Our target was a serine hydrolase family protein from the Parcubacteria group. The site was a patch of surface loops, and the binder was an antibody Fv. Every effect on binding described here, like every structure, came from computation and would still need testing at the bench.

The target sequence: MNKSKNISIIILHGWGGSSKTDWIPWLKKELEKDGFEVFAPDLPRTLAPRYKEWMSAIEETLKLVSSENKIYFVGHSLGGAAILHFLGNLSRSDLSAKKIGPLISGALLIASPIKLLDVVKLNDFSRREFRWDEIQKYCPNFSLLYSKDDPLVSPKKHAVPIKKYLSQSRVQLQIVNGYEHFIMKKCPVILKSAKELLNNVLMFGK

The starting design: VH: QVQLQQSDAELVKPGASVKISCKASGYTFTFYHMHWAKQKPEQGLEWIGYINPDEGSTKYNEKFKGKATLTADKSSSTAYMQLNSLTSEDSAVYFCKRGLYAHWGQGTTLTVSS VL: DIQMTQSPASLSVSVGETVTITCRASENLRFYLAWYQQKQGKSPQLLVYAASILGDGVPSRFSGSGSGTQYSLKINSLQSEDFGSYYCQHNYFYPLTFGGGTRLEIK

Antibody residues are marked VH or VL and numbered sequentially along each chain; unmarked residues belong to the target. At the outset, VH lay against K148, D149, P151, G178 and E180, while VL covered hydrophobic residues such as W15, L152 and I183 and also reached D22. Each round was built on, and compared with, the best design up to that point, which I'll call the reference.

Round one was VH Y32R, in CDR-H1, where the tyrosine had rested against D149. The calculation favored it, and it became the reference. Arginine kept that contact and added a hydrogen bond to the K148 backbone, while the VH T30 backbone bonded to N177. A long, positive donor plausibly suited this spot beside an aspartate.

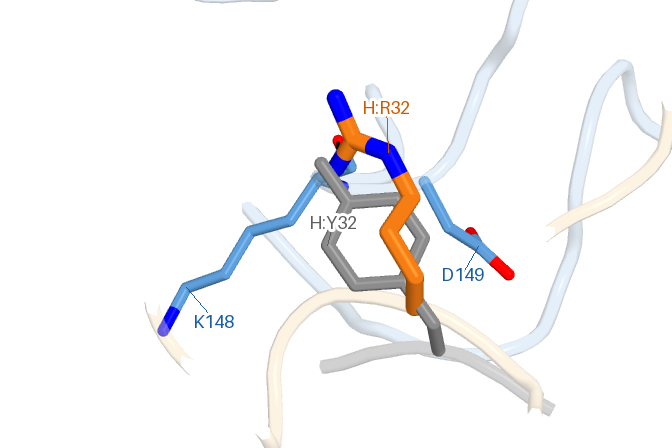
VH Y32R is shown with the old side chain in gray, the new one in orange, and target residues K148 and D149 in blue. These views use one predicted model apiece and draw its polar contacts as dashes; the text counts only contacts that most of the models share.

Round two paired VL F93Y and L96F in CDR-L3. The original phenylalanine only grazed I183, and the leucine had no lasting target contact. The pair was predicted to diminish binding and was dropped. VL Y93 hydrogen-bonded to the D22 backbone and leaned on K185, but VL F96 found no steady partner, and VL Y94 lost its bond to E180. Perhaps the added bulk disturbed the loop.

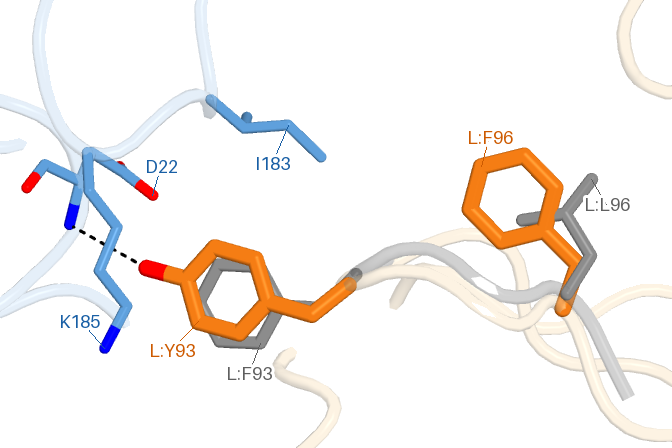
VL F93Y and L96F appear with target residues D22, I183 and K185.

Round three moved to CDR-L1 with VL R30Y and F31I. The arginine had formed a salt bridge with D22 and hydrogen bonds to the W15 and G16 backbone; the phenylalanine lay against W15 and L152. This variant was expected to be a far weaker binder, so the reference stood. It could not be placed reliably on the target. Losing the arginine's polar network was a plausible cause, though the ring disappeared at the same time.

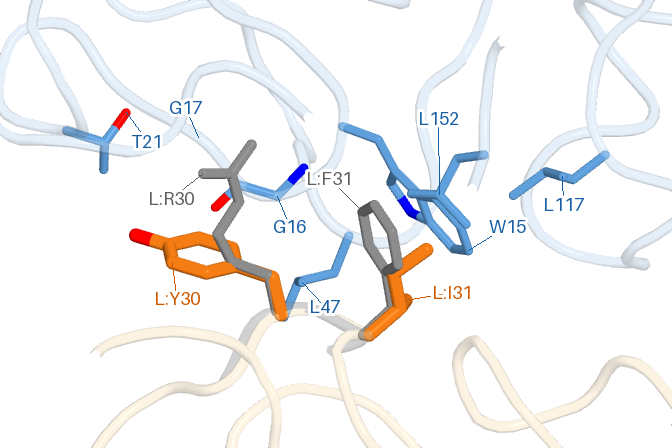
VL R30Y and F31I are laid onto the reference pose near target residues W15, G16 and L152.

In round four, VL F31Y alone added a hydroxyl to that ring beside W15 and L152. It was strongly disfavored by the calculation and set aside. No dependable binding geometry emerged, so the contacts could not explain why so small a change cost so much.

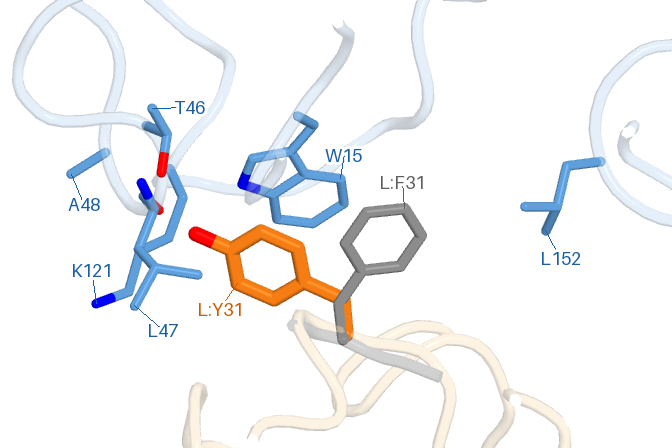
VL F31Y is overlaid on the reference pose near target residues W15, L47 and L152.

Round five combined VL F31Y and F93Y, changing the phenylalanine beside W15 and L152 and the one that brushed I183. Together they were predicted to boost binding, and both were carried forward. VL Y31 kept the old ring's contacts. VL Y93 nestled against D22 and K185, hydrogen-bonding to both the backbone and side chain of D22, and VL Y92 also gained a bond to D22. Notice that the second tyrosine was the only difference from round four. Its polar contacts may have steadied an arrangement that could accommodate VL Y31.

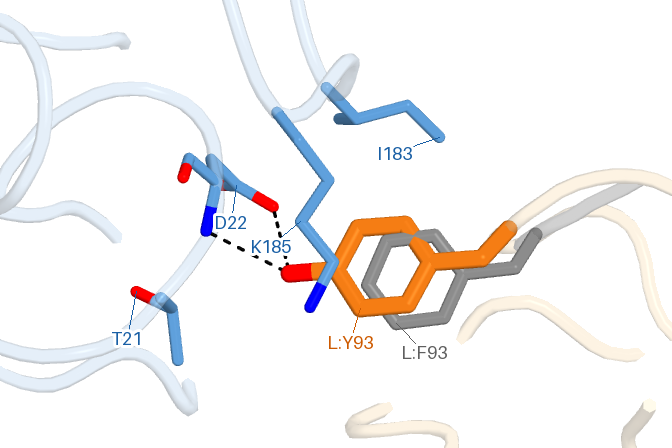
VL F93Y is shown among target residues T21, D22, I183 and K185.

Round six, VL Y93N, replaced the tyrosine touching D22 and K185 with a small amide. The mutation was predicted to diminish binding sharply and was not kept. The complex was too uncertain to read, but asparagine probably lacked the reach and broad surface of the ring.

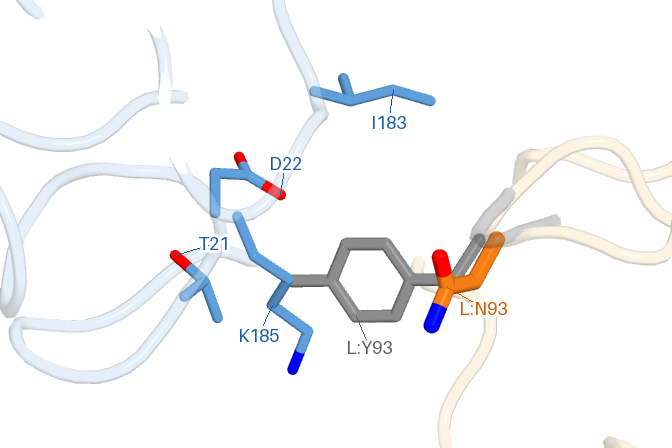
VL Y93N is superimposed on the reference pose beside target residues D22, I183 and K185.

Round seven brought VL I53Y and Y92N. The CDR-L2 isoleucine had touched L117 and V119, while the CDR-L3 tyrosine bonded to D22 and covered I183. The calculation heavily disfavored the pair, and the reference stayed. With no trustworthy placement, we could only suspect crowding at the first position, lost contacts at the second, or both.

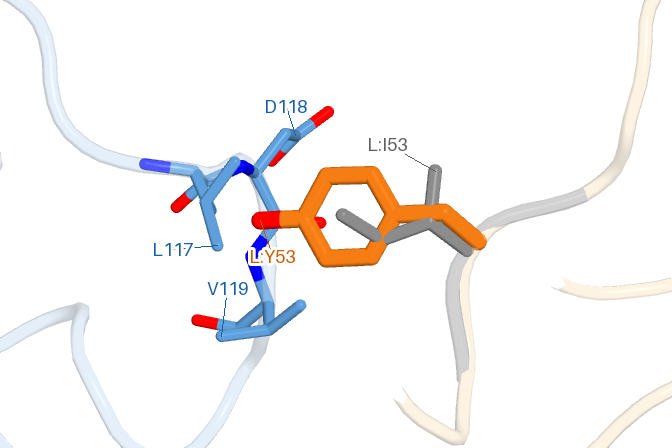
VL I53Y is laid onto the reference pose by target residues L117, D118 and V119.

Round eight returned to CDR-H1 with VH F31T and H33N. The phenylalanine had leaned on K148, and the histidine had touched and hydrogen-bonded to E180 and the G178 backbone. This design was expected to be a stronger binder and became the reference. Threonine contacted K148 and N177, and asparagine preserved the histidine's hydrogen bonds. In CDR-H2, VH N52 bonded to the N177 backbone, VH D54 met N177, and VH E55 bonded to Y179, although VH T30 lost its bond to N177 and VL Y94 its packing against E180. The smaller side chains, taken together, may have let VH settle closer.

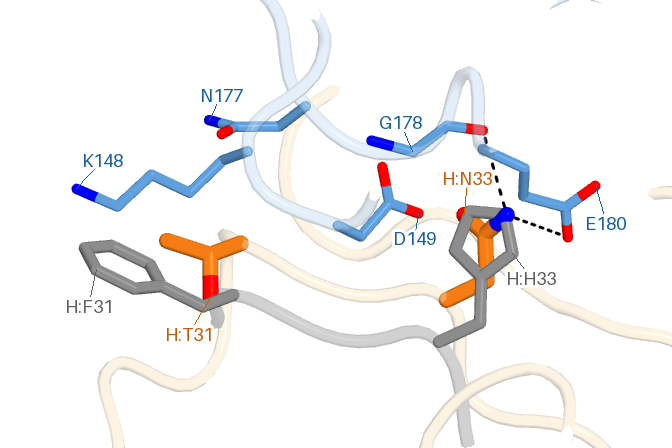
VH F31T and H33N appear with target residues K148, N177, G178 and E180.

Round nine was VH R32S, shortening the arginine that contacted D149 and bonded to the K148 backbone. Predicted binding was essentially unchanged, so the arginine remained. Serine lost the hydrogen bond and only skimmed D149, suggesting that this position contributed little in the remodelled loop.

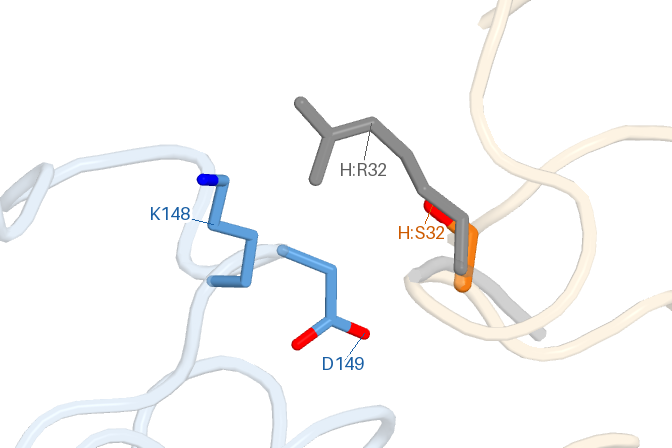
VH R32S is shown beside target residues K148 and D149.

Round ten changed that same arginine through VH R32Y and added VH L100S in CDR-H3, where leucine had rested against E180. The combination was favored by the calculation and became the reference. The restored tyrosine touched D149, while serine hydrogen-bonded to E180 through both backbone and side chain. VH T31 gained contact with D149 and a backbone-to-backbone bond with G178. In exchange, VH N33 and VL Y94 lost their bonds to E180, and VL Y93 its bond to the D22 side chain. A small donor likely suited the glutamate better than a hydrocarbon did, though the serine was never tested alone.

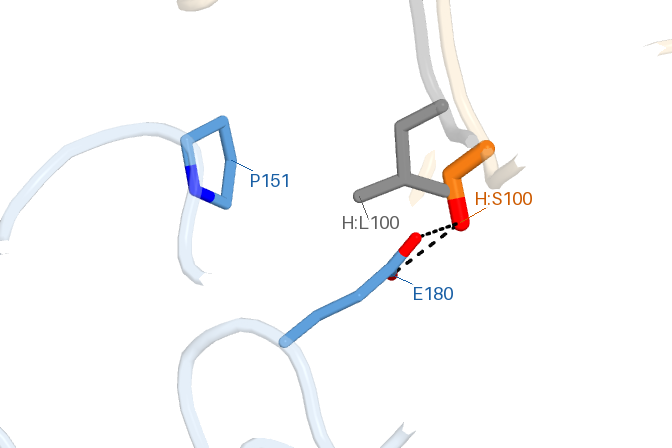
VH L100S is shown with target residues P151 and E180.

Round eleven introduced VH N33W and N52L, replacing asparagines that bonded to the backbones of G178 and N177, respectively. The variant was expected to be a much weaker binder and was discarded. Tryptophan retained the G178 bond and touched E180, but leucine merely lay against G178. VH D54 lost its hold on N177, and VH T31 parted from D149. Hydrophobic bulk apparently disrupted a close polar fit, though neither mutation could be blamed individually.

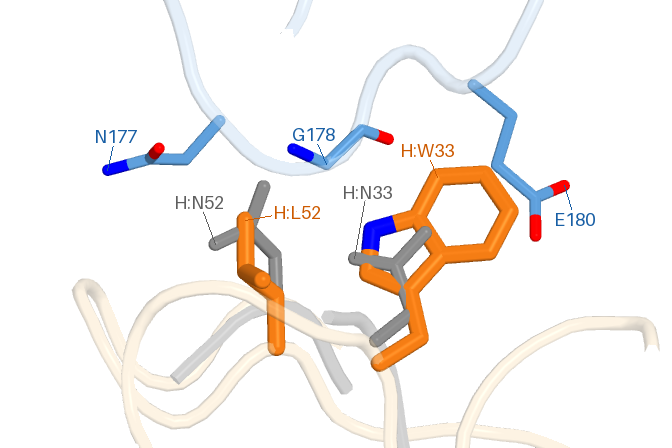
VH N33W and N52L appear alongside target residues N177, G178 and E180.

In round twelve, VH Y32K and N33L replaced the tyrosine against D149 and the asparagine bonded to G178. They were predicted to diminish binding, and neither was kept. Lysine touched D149 without forming a salt bridge, leucine contacted G178 and E180 without a hydrogen bond, and VH T31 again left D149. The missing backbone bond was a reasonable suspect, but the lysine may also have contributed.

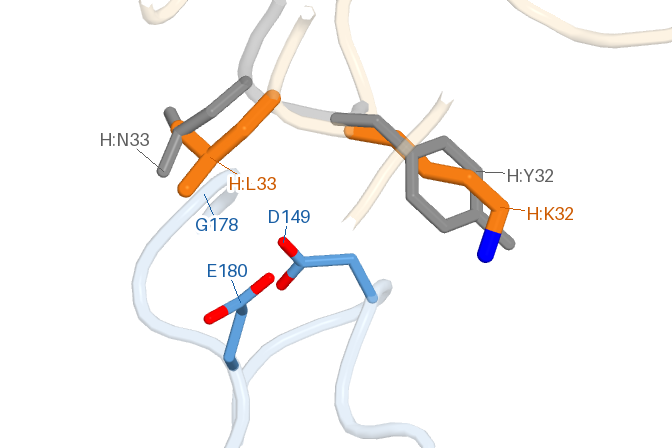
VH Y32K and N33L are shown with target residues D149, G178 and E180.

Round thirteen, VH N33Q, lengthened the amide that bonded to G178 by one carbon. The calculation was indifferent, and asparagine stayed. Glutamine kept the backbone bond and also touched E180, consistent with hydrogen bonding mattering more here than exact length.

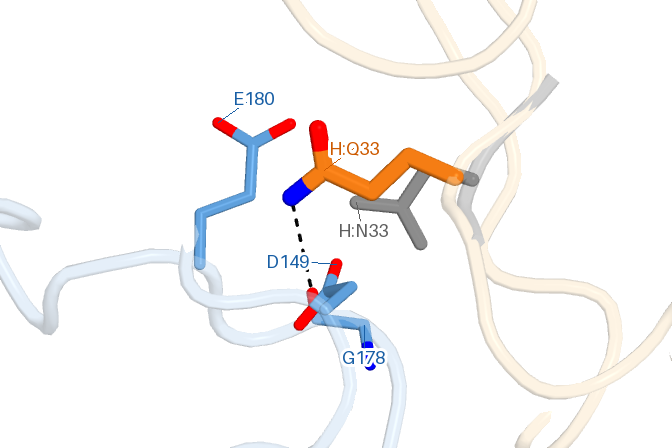
VH N33Q appears near target residues D149, G178 and E180.

Round fourteen was VL Y49M, at a framework position where tyrosine lay against L152. Expected binding was about the same, and the reference was retained. Methionine touched P151 instead, apparently trading one hydrophobic contact for a comparable one.

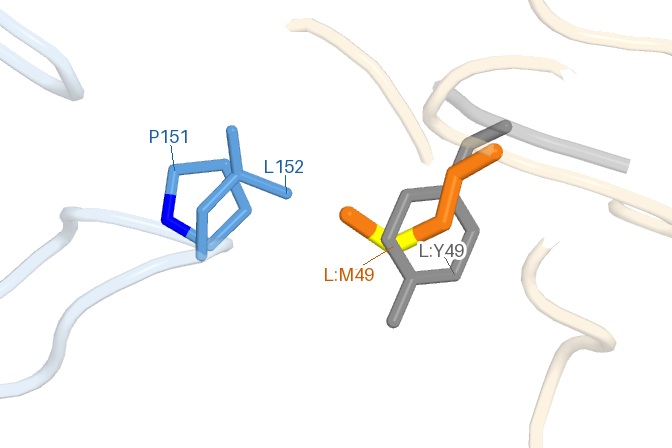
VL Y49M is shown beside target residues P151 and L152.

The best design overall was therefore the one from round ten, carrying VH F31T, H33N and L100S with VL F31Y and F93Y; VH position 32 had returned to tyrosine. It was expected to be a far stronger binder than the start, and its interface was modelled with confidence.

The final design: VH: QVQLQQSDAELVKPGASVKISCKASGYTFTTYNMHWAKQKPEQGLEWIGYINPDEGSTKYNEKFKGKATLTADKSSSTAYMQLNSLTSEDSAVYFCKRGSYAHWGQGTTLTVSS VL: DIQMTQSPASLSVSVGETVTITCRASENLRYYLAWYQQKQGKSPQLLVYAASILGDGVPSRFSGSGSGTQYSLKINSLQSEDFGSYYCQHNYYYPLTFGGGTRLEIK

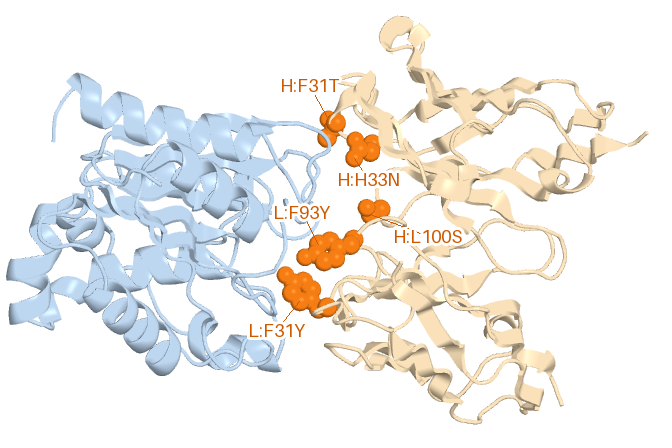
The whole final complex is shown with the target in pale blue, the binder in pale orange, and side chains that differ from the start as orange spheres.

So what did this target want? On VH, the predictions favored compact polar residues facing N177 through E180: threonine at 31, an amide at 33 for the G178 backbone, and serine at 100 for E180, supported by VH N52, D54 and E55. On VL, they favored keeping arginine at 30 for D22 and the W15–G16 backbone, with tyrosines at 92 and 93 that bonded to D22 while covering I183 and K185. VL Y31, against W15, was favored only alongside VL Y93. VH 32 and VL 49 allowed some variety. The changes to avoid, by these predictions, were those that put hydrophobic bulk into the polar VH patch or stripped away the long VL side chains reaching D22.